# Design review: a minibinder for a flavin reductase domain-containing protein

The target is a flavin reductase domain-containing protein from Pseudomonadota.

Target sequence: MSTPVTSQEFRGALALLTGAVTLITTDGPAGRAGFTASAVCSVSDDPPTVLVCMRSAAPSNPLFRRNAVLCVNVLTPAQRPLAAAFADPQLGQTQRFTHGLWDTLSSGAPALHDALINLDCQVVDTHVIGTHDVCICRVQGVRVRPEDEALAYFNRAYHHLSADSRLT

Starting binder sequence: STAEELLGMSPEEQEEEIRRMAALFEDDDSAEGAEAGRQILEFLERLAEQKGLSEDEYYRAFAEADDSYLGVFRNIMS

Folding the sequences together gives this model.
């Protein structure tokens, strides 16, 4: 029998798994919250569905559960300061939302006005797995900015992708 | 359980222990931190029940706490 994978081994490996950088935002009966995430994945194109992972024990998790709506705001490289702010545990939700310009699509969840992508979602199911919730999100609105740069997270650092980084 | 132990403490002791456990939770590197977060949420839920908060009052305590366990605790206690 092999030894179990340690959390340290797993986190070290996952640091090399490149991801898009997003802000996950909600508002509604329980109030406004948001956090920086890269654990977003396409699930289905019919119906249009993504999943979002968030820490089950985060103080903002009850707000997401009560509101049952969220927006996935995919960031550009110019928006790296927003990614840093929404990941800073020393910044409360009021302070976080002073950064950036926010409107809404149909759910009422804050949508970052100049994000690369906004995916406006209803949360239709939630599964608790270990330390995280896997939120199954039905996409009911999409807004895309005409932009050819993307913000990535790789090896514990932010990177940008542009036309100049194309390999083909 | 840790939530039961917290319920038995004075408010001053509860606040200090929440501060310690919240700092552990903010450390992404530890299973101990994840467990601390779970125990704080269980404690806060049971504390709110003891105080007779409605479901809406409970969620308002989180909404007004600005992403802070200590803030939630203080809102429940006030």
């Amino acid at each position: 029998m092999s030894t179990p994978v340690t959390s340290q081994e797993f986190r070290g490996a996952l640091a090399l798994l490149t991801g898009a950088v997003t802000l996950i935002t909600t508002d509604g009966p329980a109030g406004r919250a948001g956090f920086t995430a890269s654990a977003v994945c396409s699930v289905s194109d019919d119906p249009p569905t993504v999943l979002v992972c968030m820490r089950s024990a985060a103080p903002s998790n009850p707000l997401f559960r009560r509101n049952a709506v969220l927006c996935v705001n995919v960031l550009t490289p110019a928006q790296r300061p927003l990614a840093a702010a929404f990941a800073d545990p020393q910044l409360g939700q009021t302070q976080r939302f002073t950064h950036g310009l926010w409107d809404t699509l149909s759910s009422g969840a804050p949508a970052l006005h100049d994000a690369l992508i906004n995916l406006d979602c209803q949360v239709v199911d939630t599964h608790v797995i270990g330390t995280h919730d896997v939120c199954i999100c039905r996409v009911q609105g999409v807004r895309v900015r005409p932009e050819d740069e993307a913000l990535a997270y790789f090896n514990r650092a932010y990177h940008h992708l542009s036309a100049d980084s194309r390999l083909t | 359980s840790t939530a039961e132990e917290l319920l038995g403490m004075s408010p001053e002791e509860q606040e200090e222990e929440i501060r310690r456990m919240a700092a552990l939770f903010e450390d992404d590197d530890s299973a101990e931190g994840a467990e601390a977060g779970r125990q704080i949420l269980e404690f806060l839920e049971r504390l709110a029940e003891q105080k007779g908060l409605s479901e809406d009052e409970y969620y308002r305590a989180f909404a007004e706490a600005d992403d802070s366990y200590l803030g939630v605790f203080r809102n429940i206690m006030s």

All structures and binding outcomes here are a computer model's predictions, and none is measured.

## The contacts with target R55, R66 and R11

Step 1 makes the binder substitutions F25I/Y59H, and predicted binding deteriorates sharply. The comparison is with the reference, the best design so far, which remains the starting binder. There, F25 in helix 2 lies against target R55, A57 and A58, while Y59 in helix 4 rests on target P62 and R66. The variant cannot be placed reliably, and either aromatic replacement could be responsible.

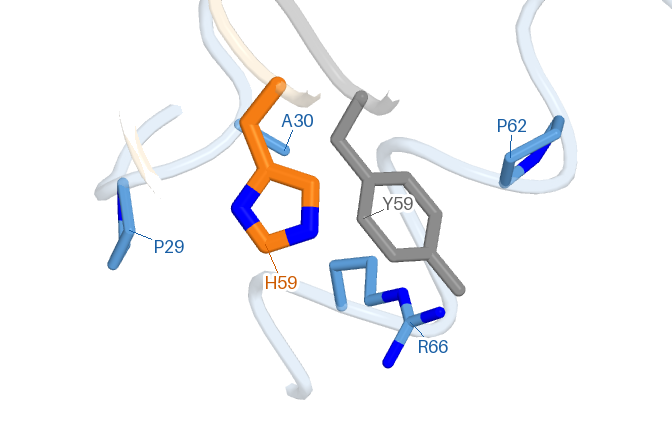
Y59H near target P29, A30, P62 and R66, with the old side chain gray, the new one orange and target residues blue. In every panel, a dashed line is a polar contact in that particular model; a bond that most other predictions lack is treated as absent in the text.

In step 2, D29Y/R38L probably leaves the binder attached less tightly, according to the model. Binder loop residue D29 gives up its salt bridge and backbone hydrogen bond to target R11, and the tyrosine leans on target R55 instead. L38 in helix 3 gains packing against target S56 and A57, which apparently does not repay the lost polar contacts. The reference stands.

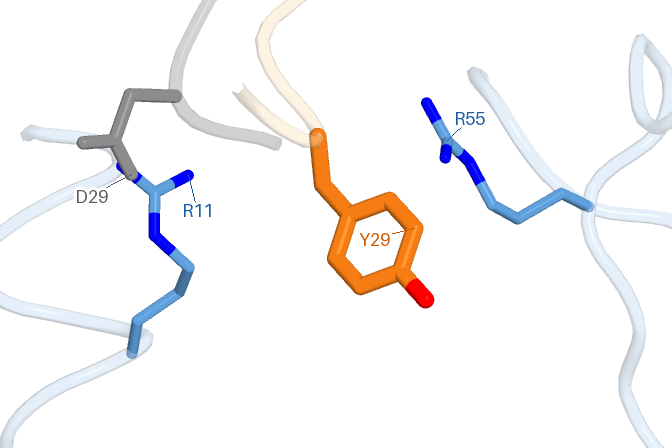
D29Y with target R11 and R55, the old binder overlaid on the new pose.

With step 3's F25P/E55F in place, the target is predicted to be engaged far worse than by the reference. No dependable bound arrangement emerges. Proline removes the binder's ring and backbone NH beside target R55, and phenylalanine cannot reproduce binder E55's salt bridge to target R66. Either loss might be decisive.

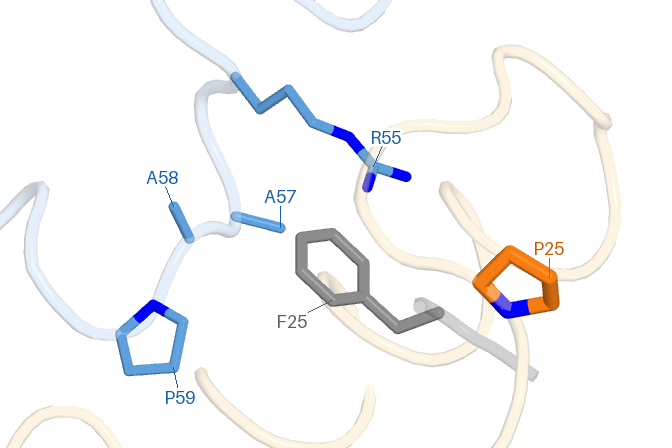
F25P beside target R55, A57, A58 and P59, the variant overlaid on the earlier pose.

The F25Y/A34E variant of step 4 is expected to bind more tightly than the reference. Binder Y25 keeps the ring and the backbone bond to target R55, and adds side-chain hydrogen bonds to R55 and the backbone of target A58. E34 in helix 3 still touches target T131 and now forms a salt bridge with R55. Supplying the arginine with polar partners plausibly explains the gain, though neither substitution is isolated. Both carry forward in the new reference.

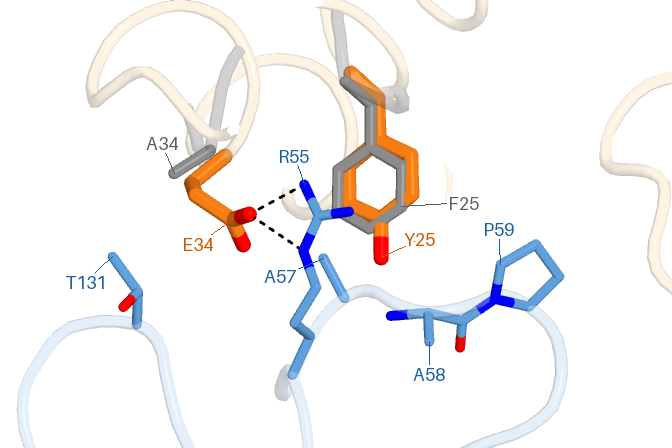
F25Y/A34E among target R55, A57, A58, P59 and T131.

With Y25M/D29A/A63R in step 5, the binder's modelled hold loosens greatly. Binder M25 retains only the contact with target A57, losing tyrosine's hydrogen bonds and packing on R55. Binder A29 settles against target R11, and R63 reaches target P29, A30 and G31, but binder D56 loses its salt bridge to target R66. The new contacts seem a poor trade, and nothing is kept.

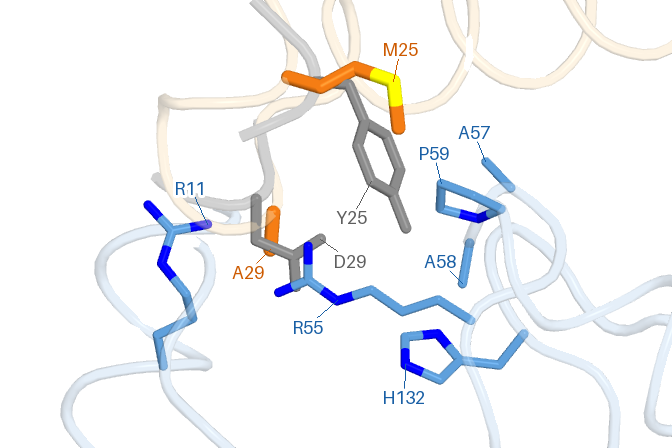
Y25M/D29A with target R11, R55, A57, A58, P59 and H132.

## The target loops around P59 and P89

Step 6's D28N/Y69F, compared with the reference, is predicted to reduce affinity. In binder helix 5, F69 still rests on target P59 but lacks the hydroxyl that bonds Y69 to the backbone of target A57. Binder residue 28 goes from having no stable partner to grazing target R55. The missing hydrogen bond is a possible cause, as is the removed charge.

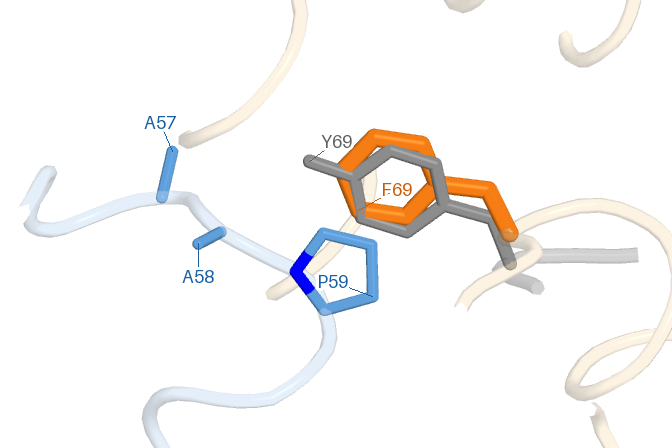
Y69F beside target A57, A58 and P59.

The takeaway for A63S/S68Q/N75K in step 7 is that predicted binding holds roughly steady. Binder residues 63 and 68 previously only skim the target. Now S63 meets target G31, while Q68 lies against target P59 and P89 and bonds to the backbone of L91. Binder residue 75 stays out of contact. Losses elsewhere may cancel the gains: binder D56 releases target R66, and binder D66 loses contacts at target G92 and Q93. The reference is unchanged.

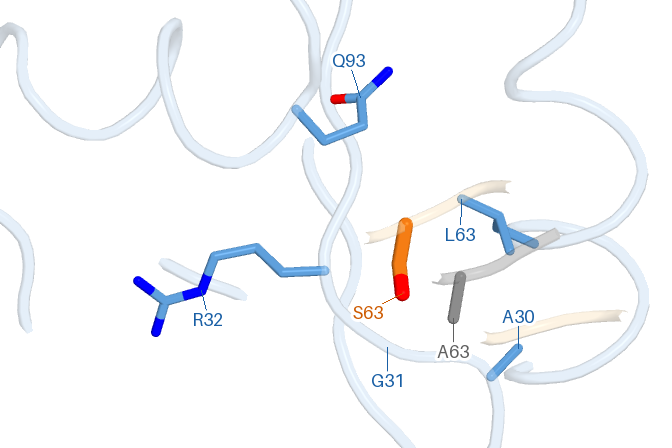
A63S with target A30, G31, R32, L63 and Q93.

In step 8, Y25I/D28T/Y69W probably leaves the binder attached much less tightly, as modelled. Binder I25 keeps its backbone bond to target R55 but loses the hydroxyl's bonds, W69 spreads over target A57, A58 and P59, and T28 finds no lasting partner. The binder shifts, breaking its E34 bridge to target R55, its L41 contact with A57 and its D56 bridge to R66. The reshaped side chains may seat it poorly on this loop.

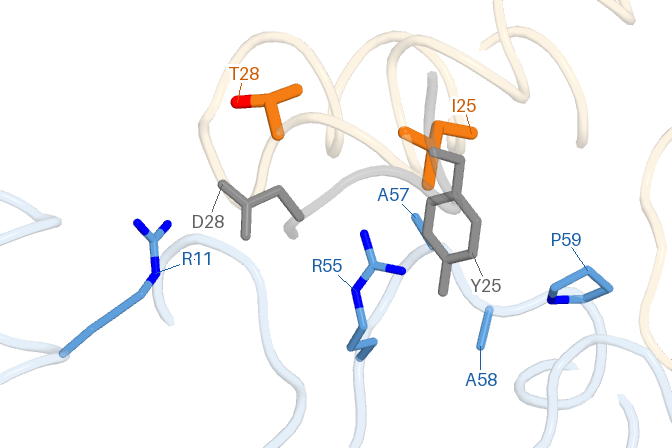
Y25I/D28T with target R11, R55, A57, A58 and P59.

With Y25N/L41W in place for step 9, computed engagement of the target is far worse than the reference's. Binder Y25 and L41 both lie against target A57 in the reference. Asparagine may cover too little of that surface and tryptophan may crowd it, but the variant's placement is too uncertain to tell.

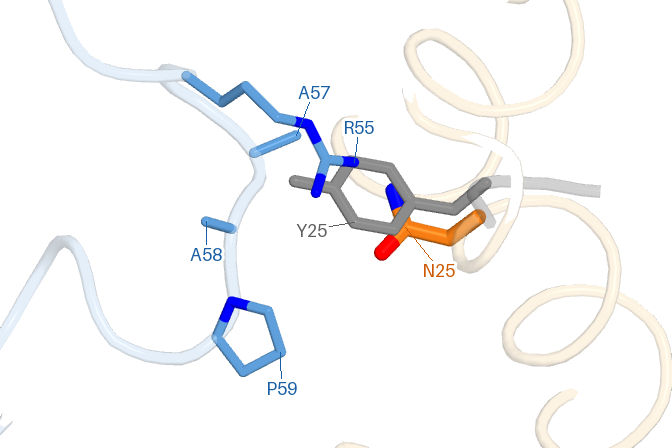
Y25N near target R55, A57, A58 and P59.

The Y25F/E34A/R46L variant of step 10 is expected to bind far less tightly than the reference. It undoes step 4, removing binder Y25's side-chain hydrogen bonds and E34's salt bridge to target R55 while packing persists. Binder residue 46 has no consistent target contact in either form. This suggests that the polar network around R55 matters, although an indirect effect of R46L remains possible.

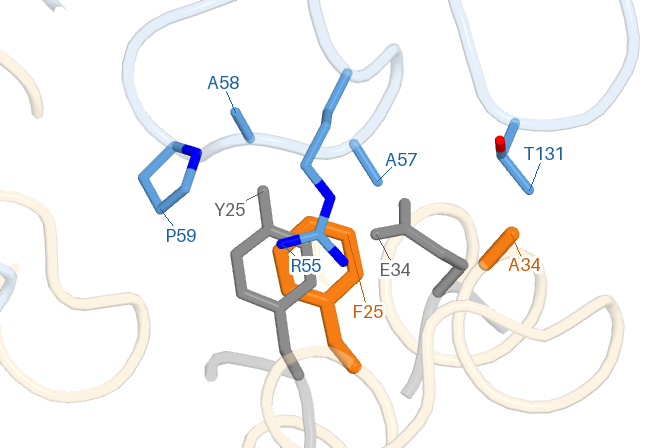
Y25F/E34A among target R55, A57, A58, P59 and T131.

Step 11's A63S/S68Q/Y69F, compared with the reference, is predicted to enhance affinity. As in step 7, binder S63 meets target G31, and Q68 spans target P59 and P89 while bonding to the L91 backbone, a reach that suits glutamine's long, polar side chain. Binder F69 keeps target P59 but gives up the bond to A57. All three substitutions join the reference.

This variant differs from step 7 only in carrying Y69F and lacking N75K, yet Y69F accompanies a decline in step 6. Its value may depend on its neighbours, and the contacts do not settle the matter.

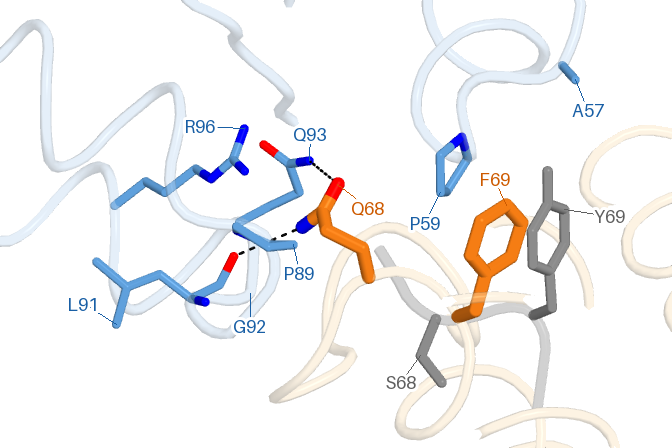
S68Q/Y69F with target A57, P59, P89, L91, G92, Q93 and R96.

## Binder helix 4 and its surroundings

With E26I/Y59D in step 12, the predicted hold on the target loosens severely. Binder residue 26 touches target P89 either way. Binder D59 gains a salt bridge to target R66 but loses tyrosine's packing on P62 and L63, and binder Q68 loses its packing on target P89 and its bond to L91. A charge pair seems no replacement for a ring over this nonpolar patch, though E26I may contribute.

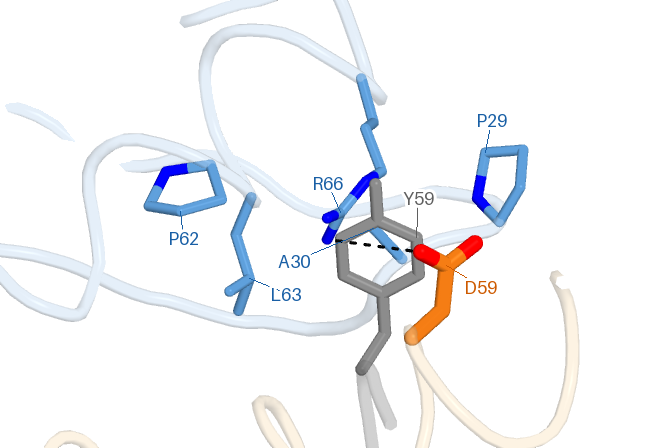
Y59D with target P29, A30, P62, L63 and R66.

For S63M/D67N in step 13, the takeaway is that computed binding deteriorates substantially. Binder M63 touches target G31 as serine does, and N67 lies against target P59, S60 and Q93, whereas aspartate makes only glancing contacts. Meanwhile, binder Y25 loses its side-chain bond to target R55, Y59 leaves target L63 and Q68 leaves target P59. The substitutions may disturb better contacts than they create, and both are dropped.

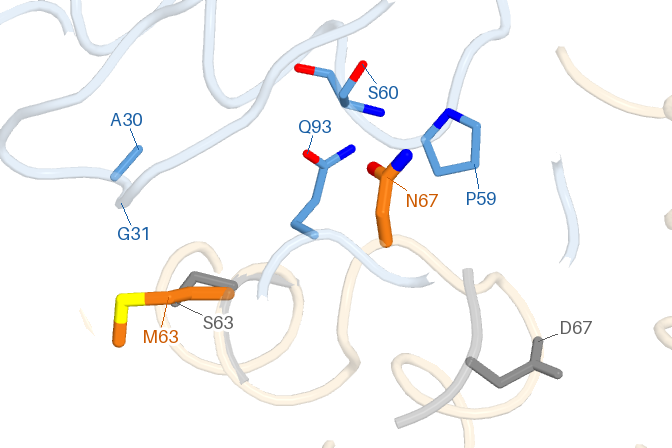
S63M/D67N with target A30, G31, P59, S60 and Q93, the old binder overlaid on the new pose.

In step 14, G37S/E55Q/F69Y probably leaves the binder with a much weaker predicted grip. The model finds no trustworthy placement. Serine adds bulk where binder G37 brushes target A57, and glutamine removes the charge that pairs binder E55 with target R66. Earlier references accommodate Y69, so the other substitutions are likelier suspects, though unproven.

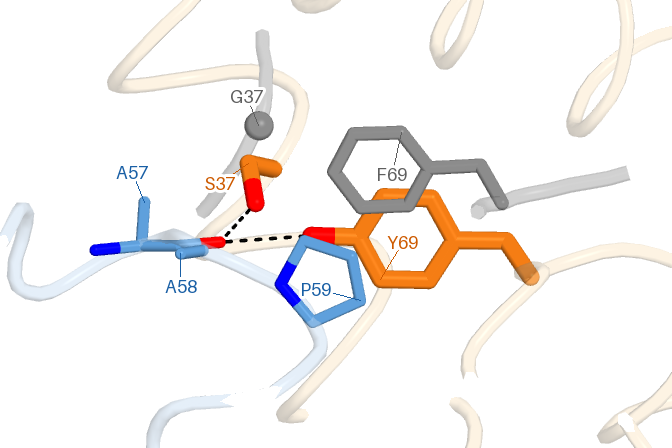
G37S/F69Y beside target A57, A58 and P59.

## Packing against target P89, A57 and P59

With step 15's E17Q/E26Y in place, the target is predicted to be engaged better than by the reference. In binder helix 2, residue 17 has no regular target contact before or after, while Y26 takes over glutamate's place against target P89. Binder D67 also gains contact with target Q90. Aromatic rings often stack well on proline, making Y26 a plausible explanation, but the pair is not separated. Both enter the reference.

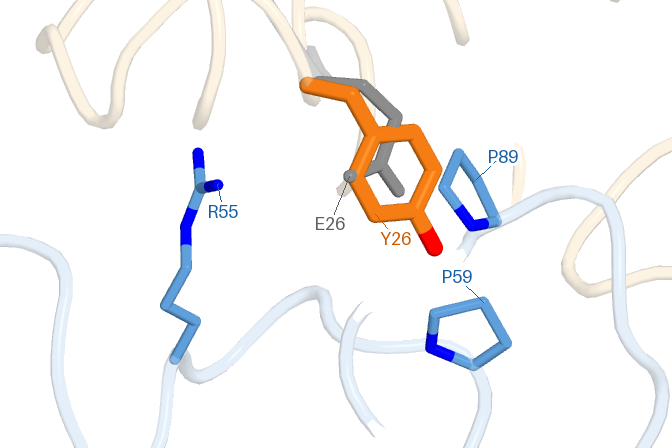
E26Y with target R55, P59 and P89.

The Y25M/G33D/F62K variant of step 16 is expected to bind far less tightly than the reference. It yields no reliable complex. Methionine removes the binder's ring beside target R55, and lysine puts a charge where binder F62 covers nonpolar target P59, P62 and L63. Both look costly, while any effect at binder G33, which has no stable target contact, is unexplained.

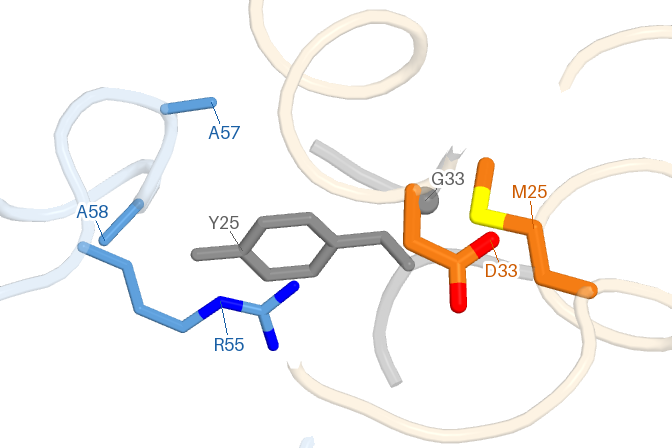
Y25M/G33D near target R55, A57 and A58, the variant overlaid on the earlier pose.

With L41M/F69L in step 17, the modelled hold loosens greatly. Binder M41 keeps target A57 and adds P62, and L69 still touches target P59. Elsewhere, binder D28 loses a salt bridge to target R11, D56 regains one to target R66, and helix 4 exchanges packing partners. These trades do not clearly explain so large a decline, which may reflect poorer shape fit. The reference stands.

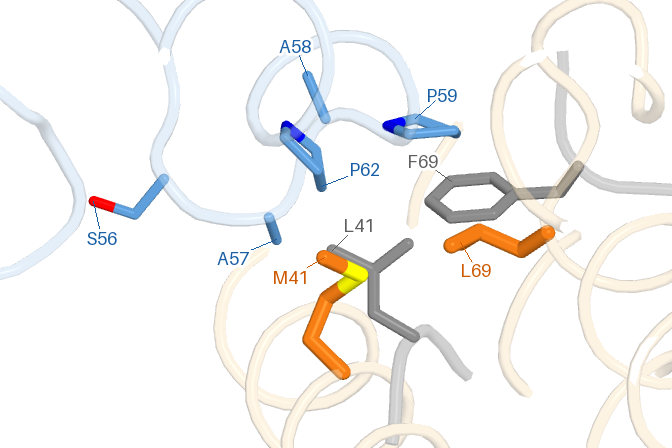
L41M/F69L with target S56, A57, A58, P59 and P62.

## The whole interface

The best design is the step 15 reference, carrying E17Q/F25Y/E26Y/A34E/A63S/S68Q/Y69F. It is predicted to bind far better than the starting binder, with a confidently modelled interface.

Final binder sequence: STAEELLGMSPEEQEEQIRRMAALYYDDDSAEGEEAGRQILEFLERLAEQKGLSEDEYYRAFSEADDQFLGVFRNIMS

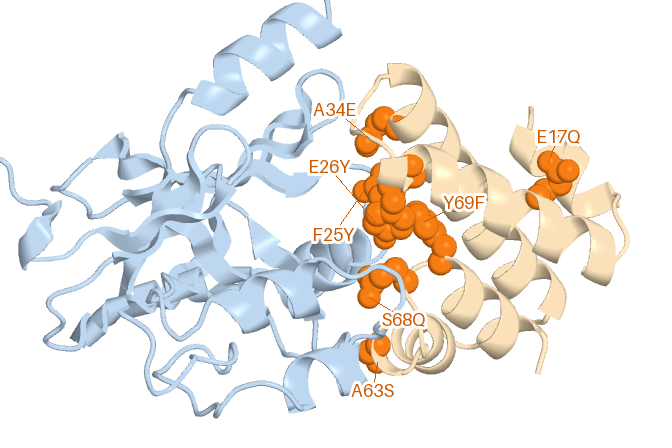
The final complex, with the target pale blue, the binder pale orange and side chains that differ from the start as orange spheres.

Around target R55 and the loop after it, the predictions favor a hydrogen-bonding aromatic ring paired with an acid: binder Y25 and E34, supported by L41 against target A57. Over target P59, P62 and L63, they favor the binder's aromatic Y59, F62 and F69. Toward target P89, they favor binder Y26 and the long, polar Q68, with a small S63 facing target G31. Binder acids D28 and E55 complement target R11 and R66, respectively.

The predictions argue against nonaromatic residues at binder position 25, since every variant carrying one fares far worse. They also caution against charges at 59 or 62, a neutral residue at 55, replacing L41 and removing the ring at 69. Because every step combines substitutions, these preferences are inferences. New contacts appear most useful when they leave the aromatic packing and the network around target R55 intact.